# Reading an antibody interface on YbeY, one mutant at a time

Target, the endoribonuclease YbeY from a Bacillota bacterium (possibly one domain of it): MQLQLFYEQEFEGAGDLAFLVNQTAQAVEEAFSTSFPKECYNVIVASEGLVRQLNRDFRHNDSVTDVLSFPLGAGDEITGEIYICWRRVESQAQEYGHSRQREFCFLLVHGILHLLGYDHGEEPNPEMRAMEEKILARLNLGRV

Starting antibody Fv, VH and VL: VH: QVQLVQSGAEVKKPGSSVKVSCKASGGTIYIYLFSWVRQAPGQGLEWMGSIKPLLGKINYAQKFQGRVTITADESTSTAYMELSSLRSEDTAVYYCARHDESALGHWGQGTLVTVSS VL: DIQMTQSPSSVSASVGDRVTITCRASQGVRNFLNWYQQKPGKAPKLLIYANDKLESGVPSRFSGSGSGTDFTLTISSLQPEDFATYYCQQSFKWITFGQGTKVEIK

Predicted starting complex, target first:
Amino acid sequence: MQLQLFYEQEFEGAGDLAFLVNQTAQAVEEAFSTSFPKECYNVIVASEGLVRQLNRDFRHNDSVTDVLSFPLGAGDEITGEIYICWRRVESQAQEYGHSRQREFCFLLVHGILHLLGYDHGEEPNPEMRAMEEKILARLNLGRV
Amino acid sequence: QVQLVQSGAEVKKPGSSVKVSCKASGGTIYIYLFSWVRQAPGQGLEWMGSIKPLLGKINYAQKFQGRVTITADESTSTAYMELSSLRSEDTAVYYCARHDESALGHWGQGTLVTVSS
Amino acid sequence: DIQMTQSPSSVSASVGDRVTITCRASQGVRNFLNWYQQKPGKAPKLLIYANDKLESGVPSRFSGSGSGTDFTLTISSLQPEDFATYYCQQSFKWITFGQGTKVEIK
Repeated sequence: MQLQLFYEQEFEGAGDLAFLVNQTAQAVEEAFSTSFPKECYNVIVASEGLVRQLNRDFRHNDSVTDVLSFPLGAGDEITGEIYICWRRVESQAQEYGHSRQREFCFLLVHGILHLLGYDHGEEPNPEMRAMEEKILARLNLGRV
Repeated sequence: QVQLVQSGAEVKKPGSSVKVSCKASGGTIYIYLFSWVRQAPGQGLEWMGSIKPLLGKINYAQKFQGRVTITADESTSTAYMELSSLRSEDTAVYYCARHDESALGHWGQGTLVTVSS
Repeated sequence: DIQMTQSPSSVSASVGDRVTITCRASQGVRNFLNWYQQKPGKAPKLLIYANDKLESGVPSRFSGSGSGTDFTLTISSLQPEDFATYYCQQSFKWITFGQGTKVEIK
């Protein structure tokens, strides 16, 4: 599994997320015992405005959201895109009492699992949530 | 709803170049993936390349690598495709299209390029 | 490149007939499989995306099915306005189109 990190703009307090993105890809591979060699995703750290526009245009919901995942196949190696709203990482980390790194990785794992096909049912999905916690535990970022 | 409006038909000599424009009405092109697809007379559809301005990514089909240049101008909401070293087999209708996820959901009207001596 | 092969190359059918067009990929494309309709002198129009999802505004007589390498477009009851050429297209690795299937109304 290969994740490529992009920033829509500079986000104050985000720092360099590349290490977390790479560690998250590795944790996913370990949790599934597979490298997912055909999975290559763009991960975009995004503003509220960008995620609202995407949510309106592709999900018919004119509101800000925390993460959006799109299956995509238009590049030589890109098979999906994950947009993570940085402002929502900040506000949700504070609301839930977690580090911003923990919240970012949670949203990234959530987006990855949707692209891997865990988007087959209604929320909540207990199997997906169990896998999220298993992956986050490998990053020492579990719920507790 | 976005509308894609392309530049008009062109007649070109072999060995010259053509630049086709695609203007997105009522919106930005910055966050979207755009593709160029051509269709020779009586033939099928052929993908030439794609651009996603937000990511600074441009992909070209191997067949056109070195002859095609795809660019975008956010200030005018316009994508461009330039094909160089034109041959008679490049006579085709050239389409721009905006992706809705992995599918080409919005198409321009097409631009006929005729290459003749 | 992933090659897309459509069958048949053309079909003549009557209004009300069920029409089936098949598309085979040279390797698996998951659900990154789309169908387009093109009428003479017009740009292609998206009908089906992600294998089996109907694009907004497309009549429900159109449906997509299949998986992996083998895909089918079905028109359950052919209408006069369905005279067109139909293309499958994959977007799993690059973009490739099938060669097209021309549907002619008798």

Residues are numbered sequentially along each chain shown. Structures and outcomes here are all computed; no binding has been measured.

## The site

YbeY is a conserved bacterial enzyme linked to ribosomal RNA maturation. The surface considered here has three parts. A helical stretch offers the greasy Leu50, Leu54 and Phe58 beside the polar or charged Gln53, Asp57 and Arg59. Strands add Phe6, Asn42, Ile44, Glu81 and Tyr83. A loop from Leu72 to Thr79 is rich in small residues, with Asp76 and Glu77 supplying negative charge.

In the starting model, VH covers the helices and strands. Its Tyr32 hydrogen-bonds to Gln53 and Asp57 and lies against Phe58, Lys52 forms a salt bridge with Glu81, Leu55 sits among Phe6, Asn42 and Ile44, and Glu101 pairs with Arg59. VL mostly faces the loop, while its Arg30 pairs with Glu39.

Each mutant below is compared with the parent sequence, meaning the best design so far. Before reading on from each heading, try to guess the result.

## 1. VH F34I with VL F92L

With these two swaps, predicted binding is improved, and the mutant becomes the parent sequence. VH position 34, in CDR-H1, has no lasting target contact before or after. In CDR-L3, Phe92 lies against the target's Lys38, whereas Leu92 only grazes Gly73, Glu77, Ile78 and Thr79. Next to it, VL Lys93 gains a salt bridge with Glu77. That pairing of opposite charges may contribute to the gain, but the two swaps are not tested apart.

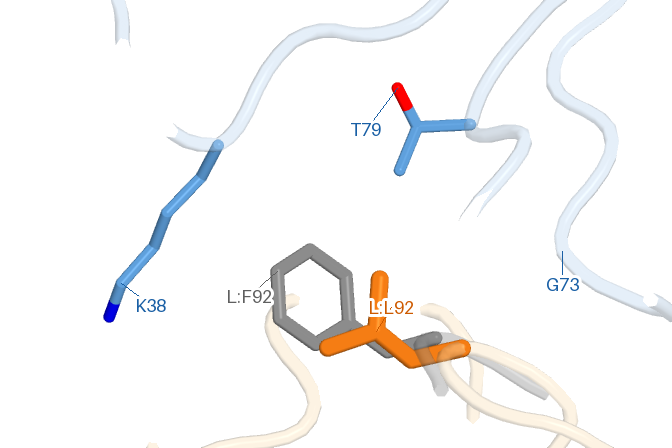
VL F92L in close-up, with the old side chain in gray, the new one in orange, and target residues Lys38, Gly73 and Thr79 in blue. Only one of the repeated predictions is pictured each time, with dashes for its possible hydrogen bonds; some don't hold up in repeat predictions, and the text doesn't count them.

## 2. VH G105A

This mutant scores level with the parent sequence in predicted binding, so the parent stays. Position 105 is in CDR-H3 and touches nothing on the target, as Gly or as Ala. Small shifts appear in VL: Ser91 now rests against Gly73, and Trp94 loses Asp76. The likely reading is that one small methyl group away from the target has little to act on.

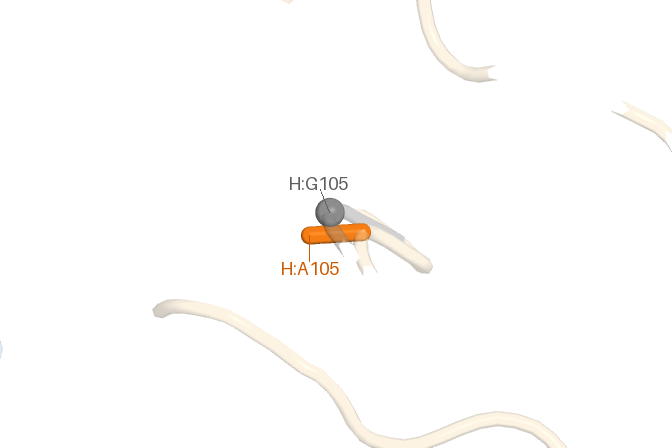
VH G105A in close-up, with no target residue near enough to be drawn.

## 3. VL S91Y with VL L92Q

The pair is predicted to destabilize the complex, and the parent sequence is kept. In CDR-L3, Ser91 makes a backbone-to-backbone hydrogen bond with the target's Ala74. Tyr91 loses it and lies against Pro71 and Leu72 instead. Gln92 keeps only a light touch on Thr79. Elsewhere, VH Leu54 loses Glu8 and VL Phe32 loses Thr79. A plausible reason is that the bulky Tyr disturbs a place where a small residue lets the backbone bond form, though L92Q may share the blame.

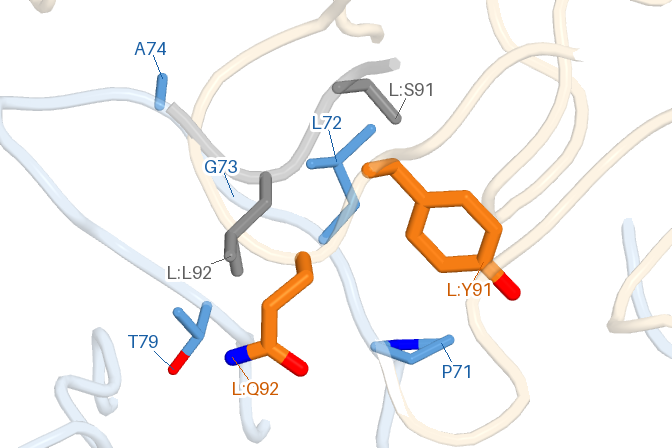
VL S91Y and L92Q in close-up, with target residues Pro71, Leu72, Gly73, Ala74 and Thr79.

## 4. VL R30D with VL L92H

Predicted binding is greatly reduced, and the parent sequence stands. In CDR-L1, Arg30 forms a salt bridge with the target's Glu39 and also rests against Thr79. Leu92 makes only glancing contacts with the loop. Neither new side chain can be placed with confidence, so there are no new contacts to interpret. Charge offers an inference: Asp30 would bring a negative group towards a negative Glu39. What His92 adds to the loss is unknown.

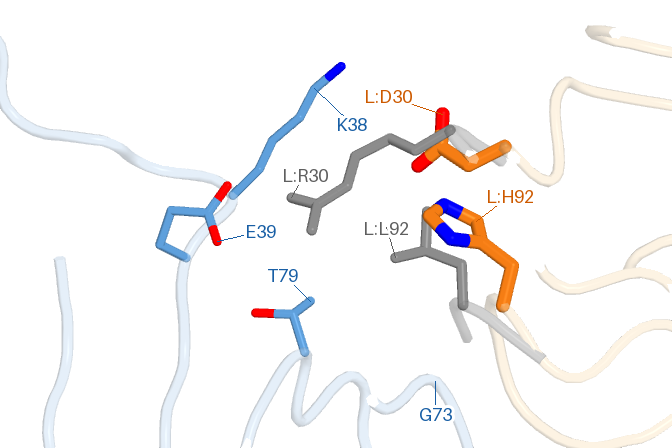
VL R30D and L92H in close-up, with target residues Lys38, Glu39, Gly73 and Thr79.

## 5. VL W94G

The mutant scores above the parent sequence in predicted binding and replaces it. Trp94, in CDR-L3, lies against the target's Gly75 and Asp76. Gly94 gives up that broad aromatic surface but forms a backbone-to-backbone hydrogen bond with Gly75. VL Ser91 gains a bond of the same kind with Gly75, and the side chain of VH Asn59 now hydrogen-bonds to Gly75's backbone. The gain probably rests on these polar links around Gly75 more than on any side chain at 94. As a lone swap, W94G can be credited with the predicted improvement.

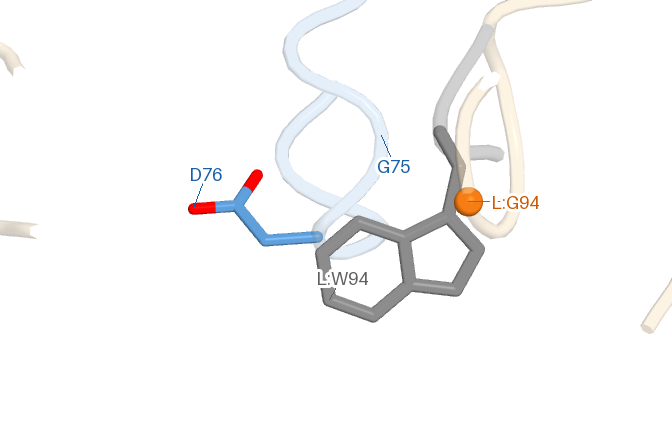
VL W94G in close-up, with target residues Gly75 and Asp76.

## 6. VH L55V with VL S91D

Together these swaps leave predicted binding reduced, so the parent sequence remains. In CDR-H2, Leu55 touches the target's Phe6 and Asn42; the smaller Val55 reaches only Phe6. VH Leu54 gains Ile44. In VL, Asp91 repeats the contacts of Ser91, including the backbone bond with Gly75. The lost contact at 55 may explain the drop, since Val fills less space than Leu, but a harmful effect of the new charge at 91 cannot be excluded.

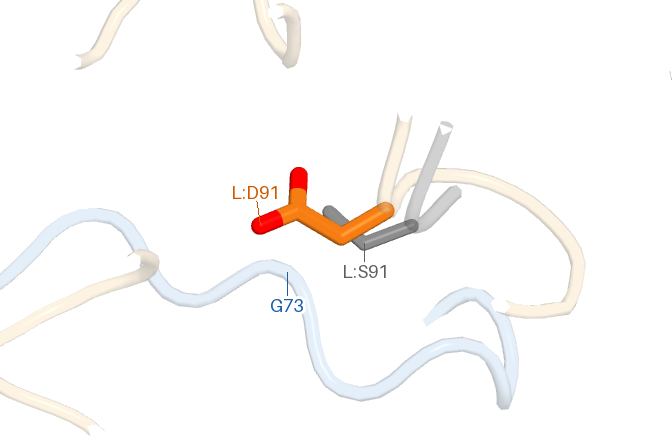
VL S91D in close-up, with target residue Gly73.

## 7. VH Y32Q with VL I95Y

This double mutant scores far below the parent sequence in predicted binding and is not carried forward. In CDR-H1, Tyr32 hydrogen-bonds to the target's Asp57 and lies against Phe58; Gln32 has no lasting contact. In CDR-L3, Ile95 touches Ala74, while Tyr95 looks richer: its side chain hydrogen-bonds to the backbone of Gly73 and Ala74, and it also touches Gly75. Losing the aromatic ring beside Phe58 is the likelier cause, though the pair is not separated. Added contacts at 95 do not rescue the mutant.

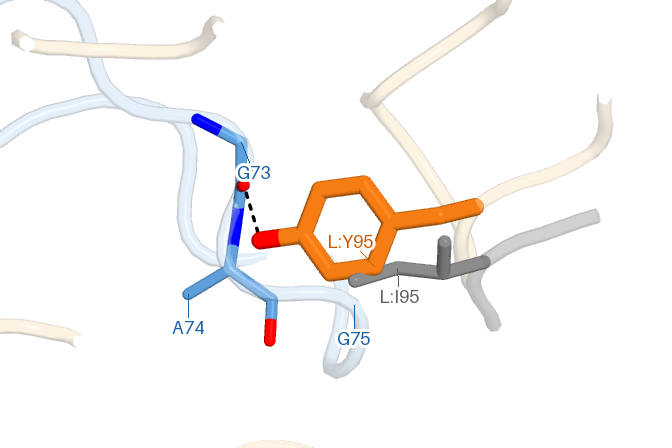
VL I95Y in close-up, with target residues Gly73, Ala74 and Gly75.

## 8. VH N59E with VH E101D

The two swaps are predicted to destabilize the complex strongly, and the parent sequence stays. In CDR-H2, the Asn59 side chain hydrogen-bonds to the backbone of the target's Gly75; Glu59 rests against Asp76 instead. In CDR-H3, Glu101 forms a salt bridge with the target's Arg59 and touches Pro71. Asp101 only skims that area, and the salt bridge is gone. Asp has the same charge but is shorter, which may be why the pairing fails. How the damage divides between the swaps is not known.

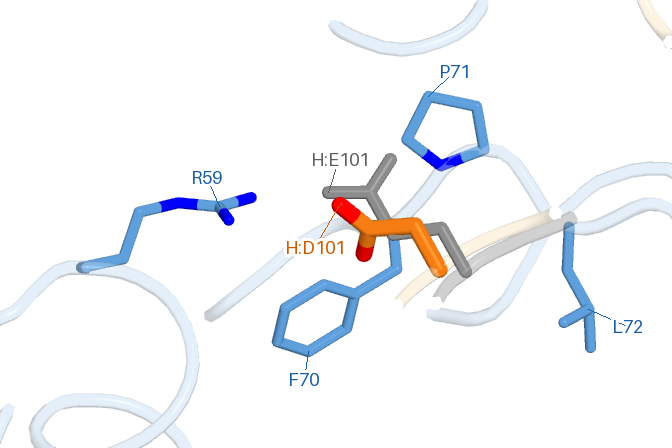
VH E101D in close-up, with target residues Arg59, Phe70, Pro71 and Leu72.

## 9. VL S91N with VL L92I

Predicted binding is unchanged, and the parent sequence is retained. Asn91 keeps the contact with the target's Gly73 and the backbone bond with Gly75, and its side chain adds a hydrogen bond to Gly73's backbone. Ile92 keeps the backbone bond that Leu92 makes with Glu77 and adds contact with Thr79. Both replacements are close in size to the originals, which fits the preserved arrangement. The contacts do not show why the additions bring no predicted gain.

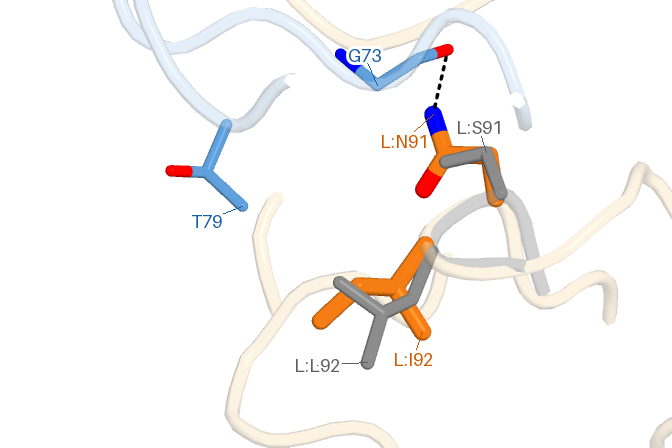
VL S91N and L92I in close-up, with target residues Gly73 and Thr79.

## 10. VH L55W

Here predicted binding falls far below that of the parent sequence, which is kept. Leu55, in CDR-H2, touches the target's Phe6 and Asn42. Trp55 keeps both and adds contact and a hydrogen bond with Glu81, while neighboring VH Leu54 loses Glu8. On contacts alone, this should look attractive. The inference is that Trp is too large for this spot, at a cost the contacts do not reveal. Because the swap is made alone, the loss belongs to it.

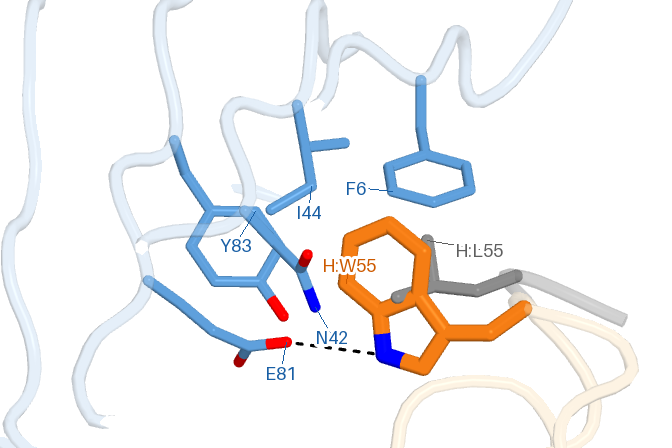
VH L55W in close-up, with target residues Phe6, Asn42, Ile44, Glu81 and Tyr83.

## 11. VH D100P with VL I95V

The mutant scores below the parent sequence in predicted binding, and the parent stays. In CDR-H3, Asp100 and Pro100 both lie against the target's Phe58, so that contact survives. In CDR-L3, Ile95 rests against Ala74, but Val95 merely skims Gly75. Val is smaller, and the lost contact with Ala74 may account for the drop. An unseen effect of the proline remains possible.

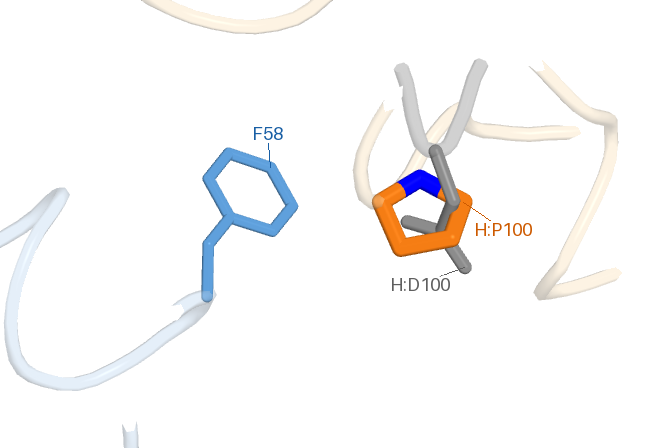
VH D100P in close-up, with target residue Phe58.

## 12. VH L54F with VH K57V

These CDR-H2 swaps leave predicted binding about where it was, so the parent sequence is unchanged. Leu54 touches the target's Glu8 and Leu50; Phe54 keeps Leu50, drops Glu8 and gains Ile44 and Tyr83. Lys57 hydrogen-bonds to Gln4 and lies along Phe6; Val57 loses the bond, keeps Phe6 and adds Ala74. Farther off, VH Asn59 loses its hydrogen bond to Gly75's backbone. New greasy contact may be offsetting lost polar contact.

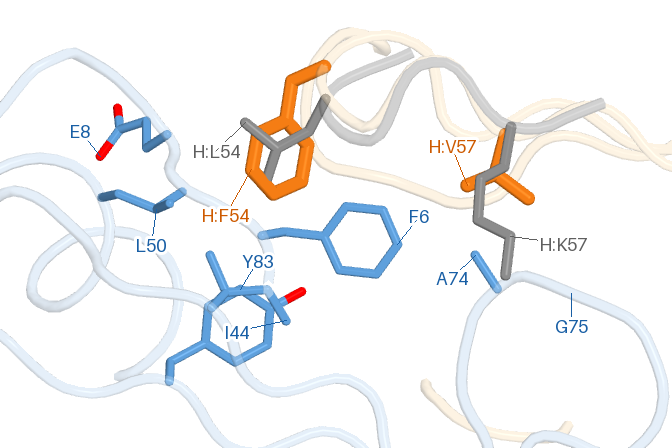
VH L54F and K57V in close-up, with target residues Phe6, Glu8, Ile44, Leu50, Ala74, Gly75 and Tyr83.

## 13. VH S102G

No change in predicted binding follows this swap, and the parent sequence carries on. Ser102, in CDR-H3, lightly brushes the target's Pro71, Leu72 and Gly73, and Gly102 does the same. The small polar side chain of Ser therefore seems to contribute little here.

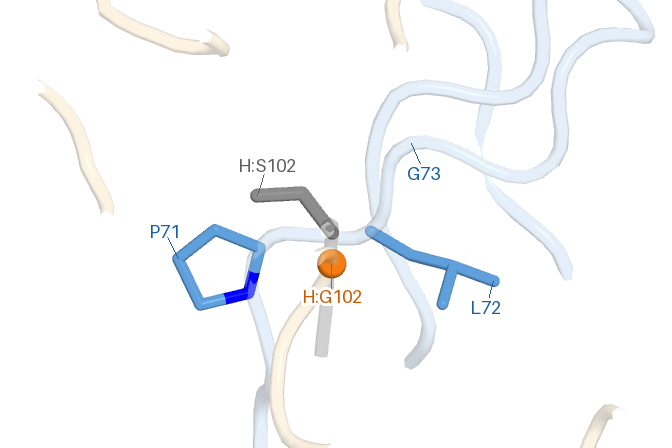
VH S102G in close-up, with target residues Pro71, Leu72 and Gly73.

## 14. VH I31P with VL D52S

The pair is predicted to stabilize the complex, and this mutant becomes the parent sequence. In CDR-H1, Ile31 touches the target's Leu50, Gln53 and Leu54, while Pro31 keeps only Leu50. VL position 52, in CDR-L2, has no lasting target contact with either residue. The contacts do not explain the improvement: they shrink at one position and are absent at the other. Nor can the gain be assigned to either swap.

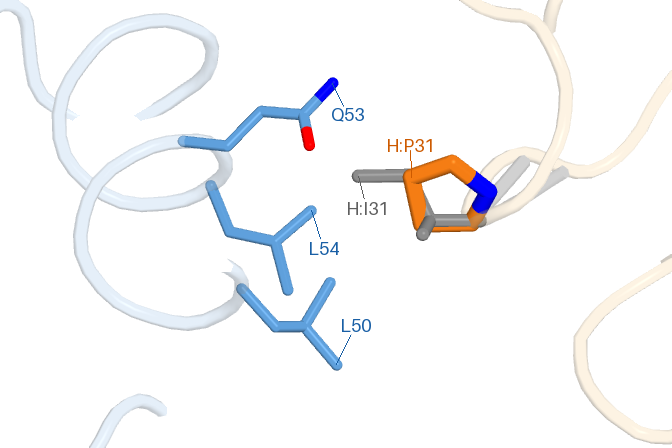
VH I31P in close-up, with target residues Leu50, Gln53 and Leu54.

## 15. VH L33Y with VL G94Y

Predicted binding is the same as for the parent sequence, which is kept. In CDR-H1, Leu33 rests against the target's Ala74; Tyr33 keeps this, adds Leu72 and hydrogen-bonds to Asp76. In CDR-L3, Tyr94 preserves the backbone bond that Gly94 makes with Gly75. VH Glu101 meanwhile loses Pro71. The new contacts and the lost one may cancel out.

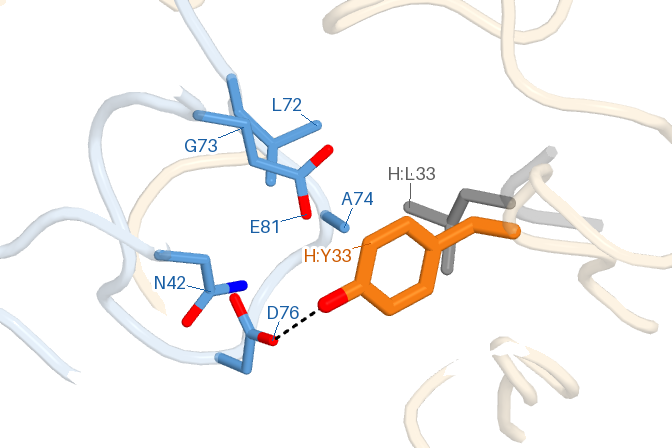
VH L33Y in close-up, with target residues Asn42, Leu72, Gly73, Ala74, Asp76 and Glu81.

## 16. VH Y32R with VH L33I

This mutant is predicted to bind far less well, and the parent sequence stands. Tyr32 hydrogen-bonds to the target's Gln53 and Asp57 and lies against Leu54 and Phe58. Arg32 keeps the two greasy neighbors, adds Phe70 and forms a salt bridge with Glu81, but the hydrogen bonds disappear. Ile33 keeps Ala74 and gains Leu72. VH Lys52 also loses its hydrogen bond to Tyr83. The missing Tyr, both aromatic and polar, is the likeliest cause, though L33I is not tested separately.

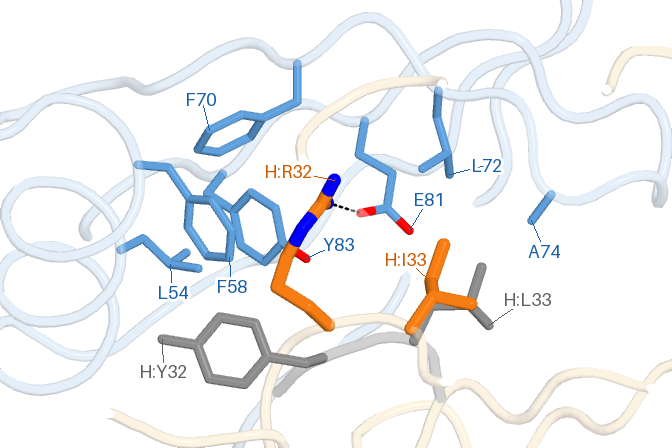
VH Y32R and L33I in close-up, with target residues Leu54, Phe58, Phe70, Leu72, Ala74, Glu81 and Tyr83.

## The final design

The best design is the mutant from section 14. It carries VH I31P and F34I with VL D52S, F92L and W94G, and its predicted binding is far better than that of the starting antibody.

Final antibody Fv, VH and VL: VH: QVQLVQSGAEVKKPGSSVKVSCKASGGTIYPYLISWVRQAPGQGLEWMGSIKPLLGKINYAQKFQGRVTITADESTSTAYMELSSLRSEDTAVYYCARHDESALGHWGQGTLVTVSS VL: DIQMTQSPSSVSASVGDRVTITCRASQGVRNFLNWYQQKPGKAPKLLIYANSKLESGVPSRFSGSGSGTDFTLTISSLQPEDFATYYCQQSLKGITFGQGTKVEIK

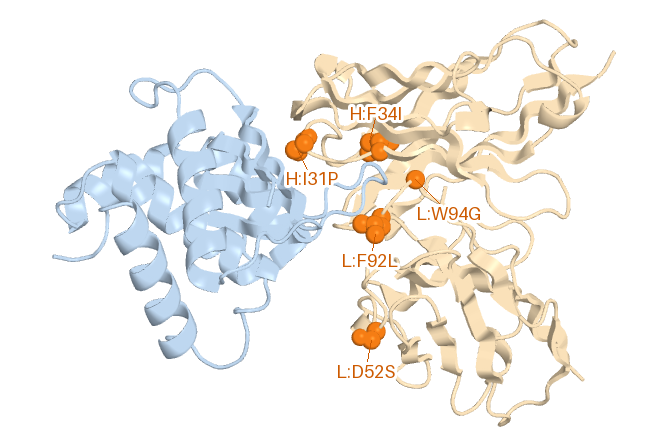
The whole final complex, with the target in pale blue, the binder in pale orange, and the side chains that differ from the start as orange spheres.

## What this target wants from a binder

On the helical side, the predictions favor Tyr at VH 32, where an aromatic, polar side chain meets Phe58, Gln53 and Asp57. Both replacements fare far worse, though each arrives with a second swap. VH 101 appears to need the length as well as the charge of Glu to pair with the target's Arg59, again judged from a double mutant.

Against the strands, VH 55 favors Leu. Trp alone is strongly unfavorable, and the smaller Val fares worse in a pair. VH Lys52 holds its salt bridge with Glu81 in the final model, but it is never varied.

Along the loop, the predictions favor backbone hydrogen bonds over bulk. Gly at VL 94 is a clear improvement on Trp, although Tyr is tolerated there alongside another swap. VL 91 suits a small, uncharged residue: Ser and Asn hold up, while Tyr and Asp appear in weaker pairs. Ile at VL 95 is preferred to Val or Tyr, with the same caution. Positive charge suits VL 30 and 93, facing Glu39 and Glu77; Asp at 30 appears in a much weaker pair.

VH 102 and 105 tolerate small changes and offer little leverage. The broader caution is to avoid judging a swap by added contacts alone: VH L55W gains them and is still predicted to bind far less well.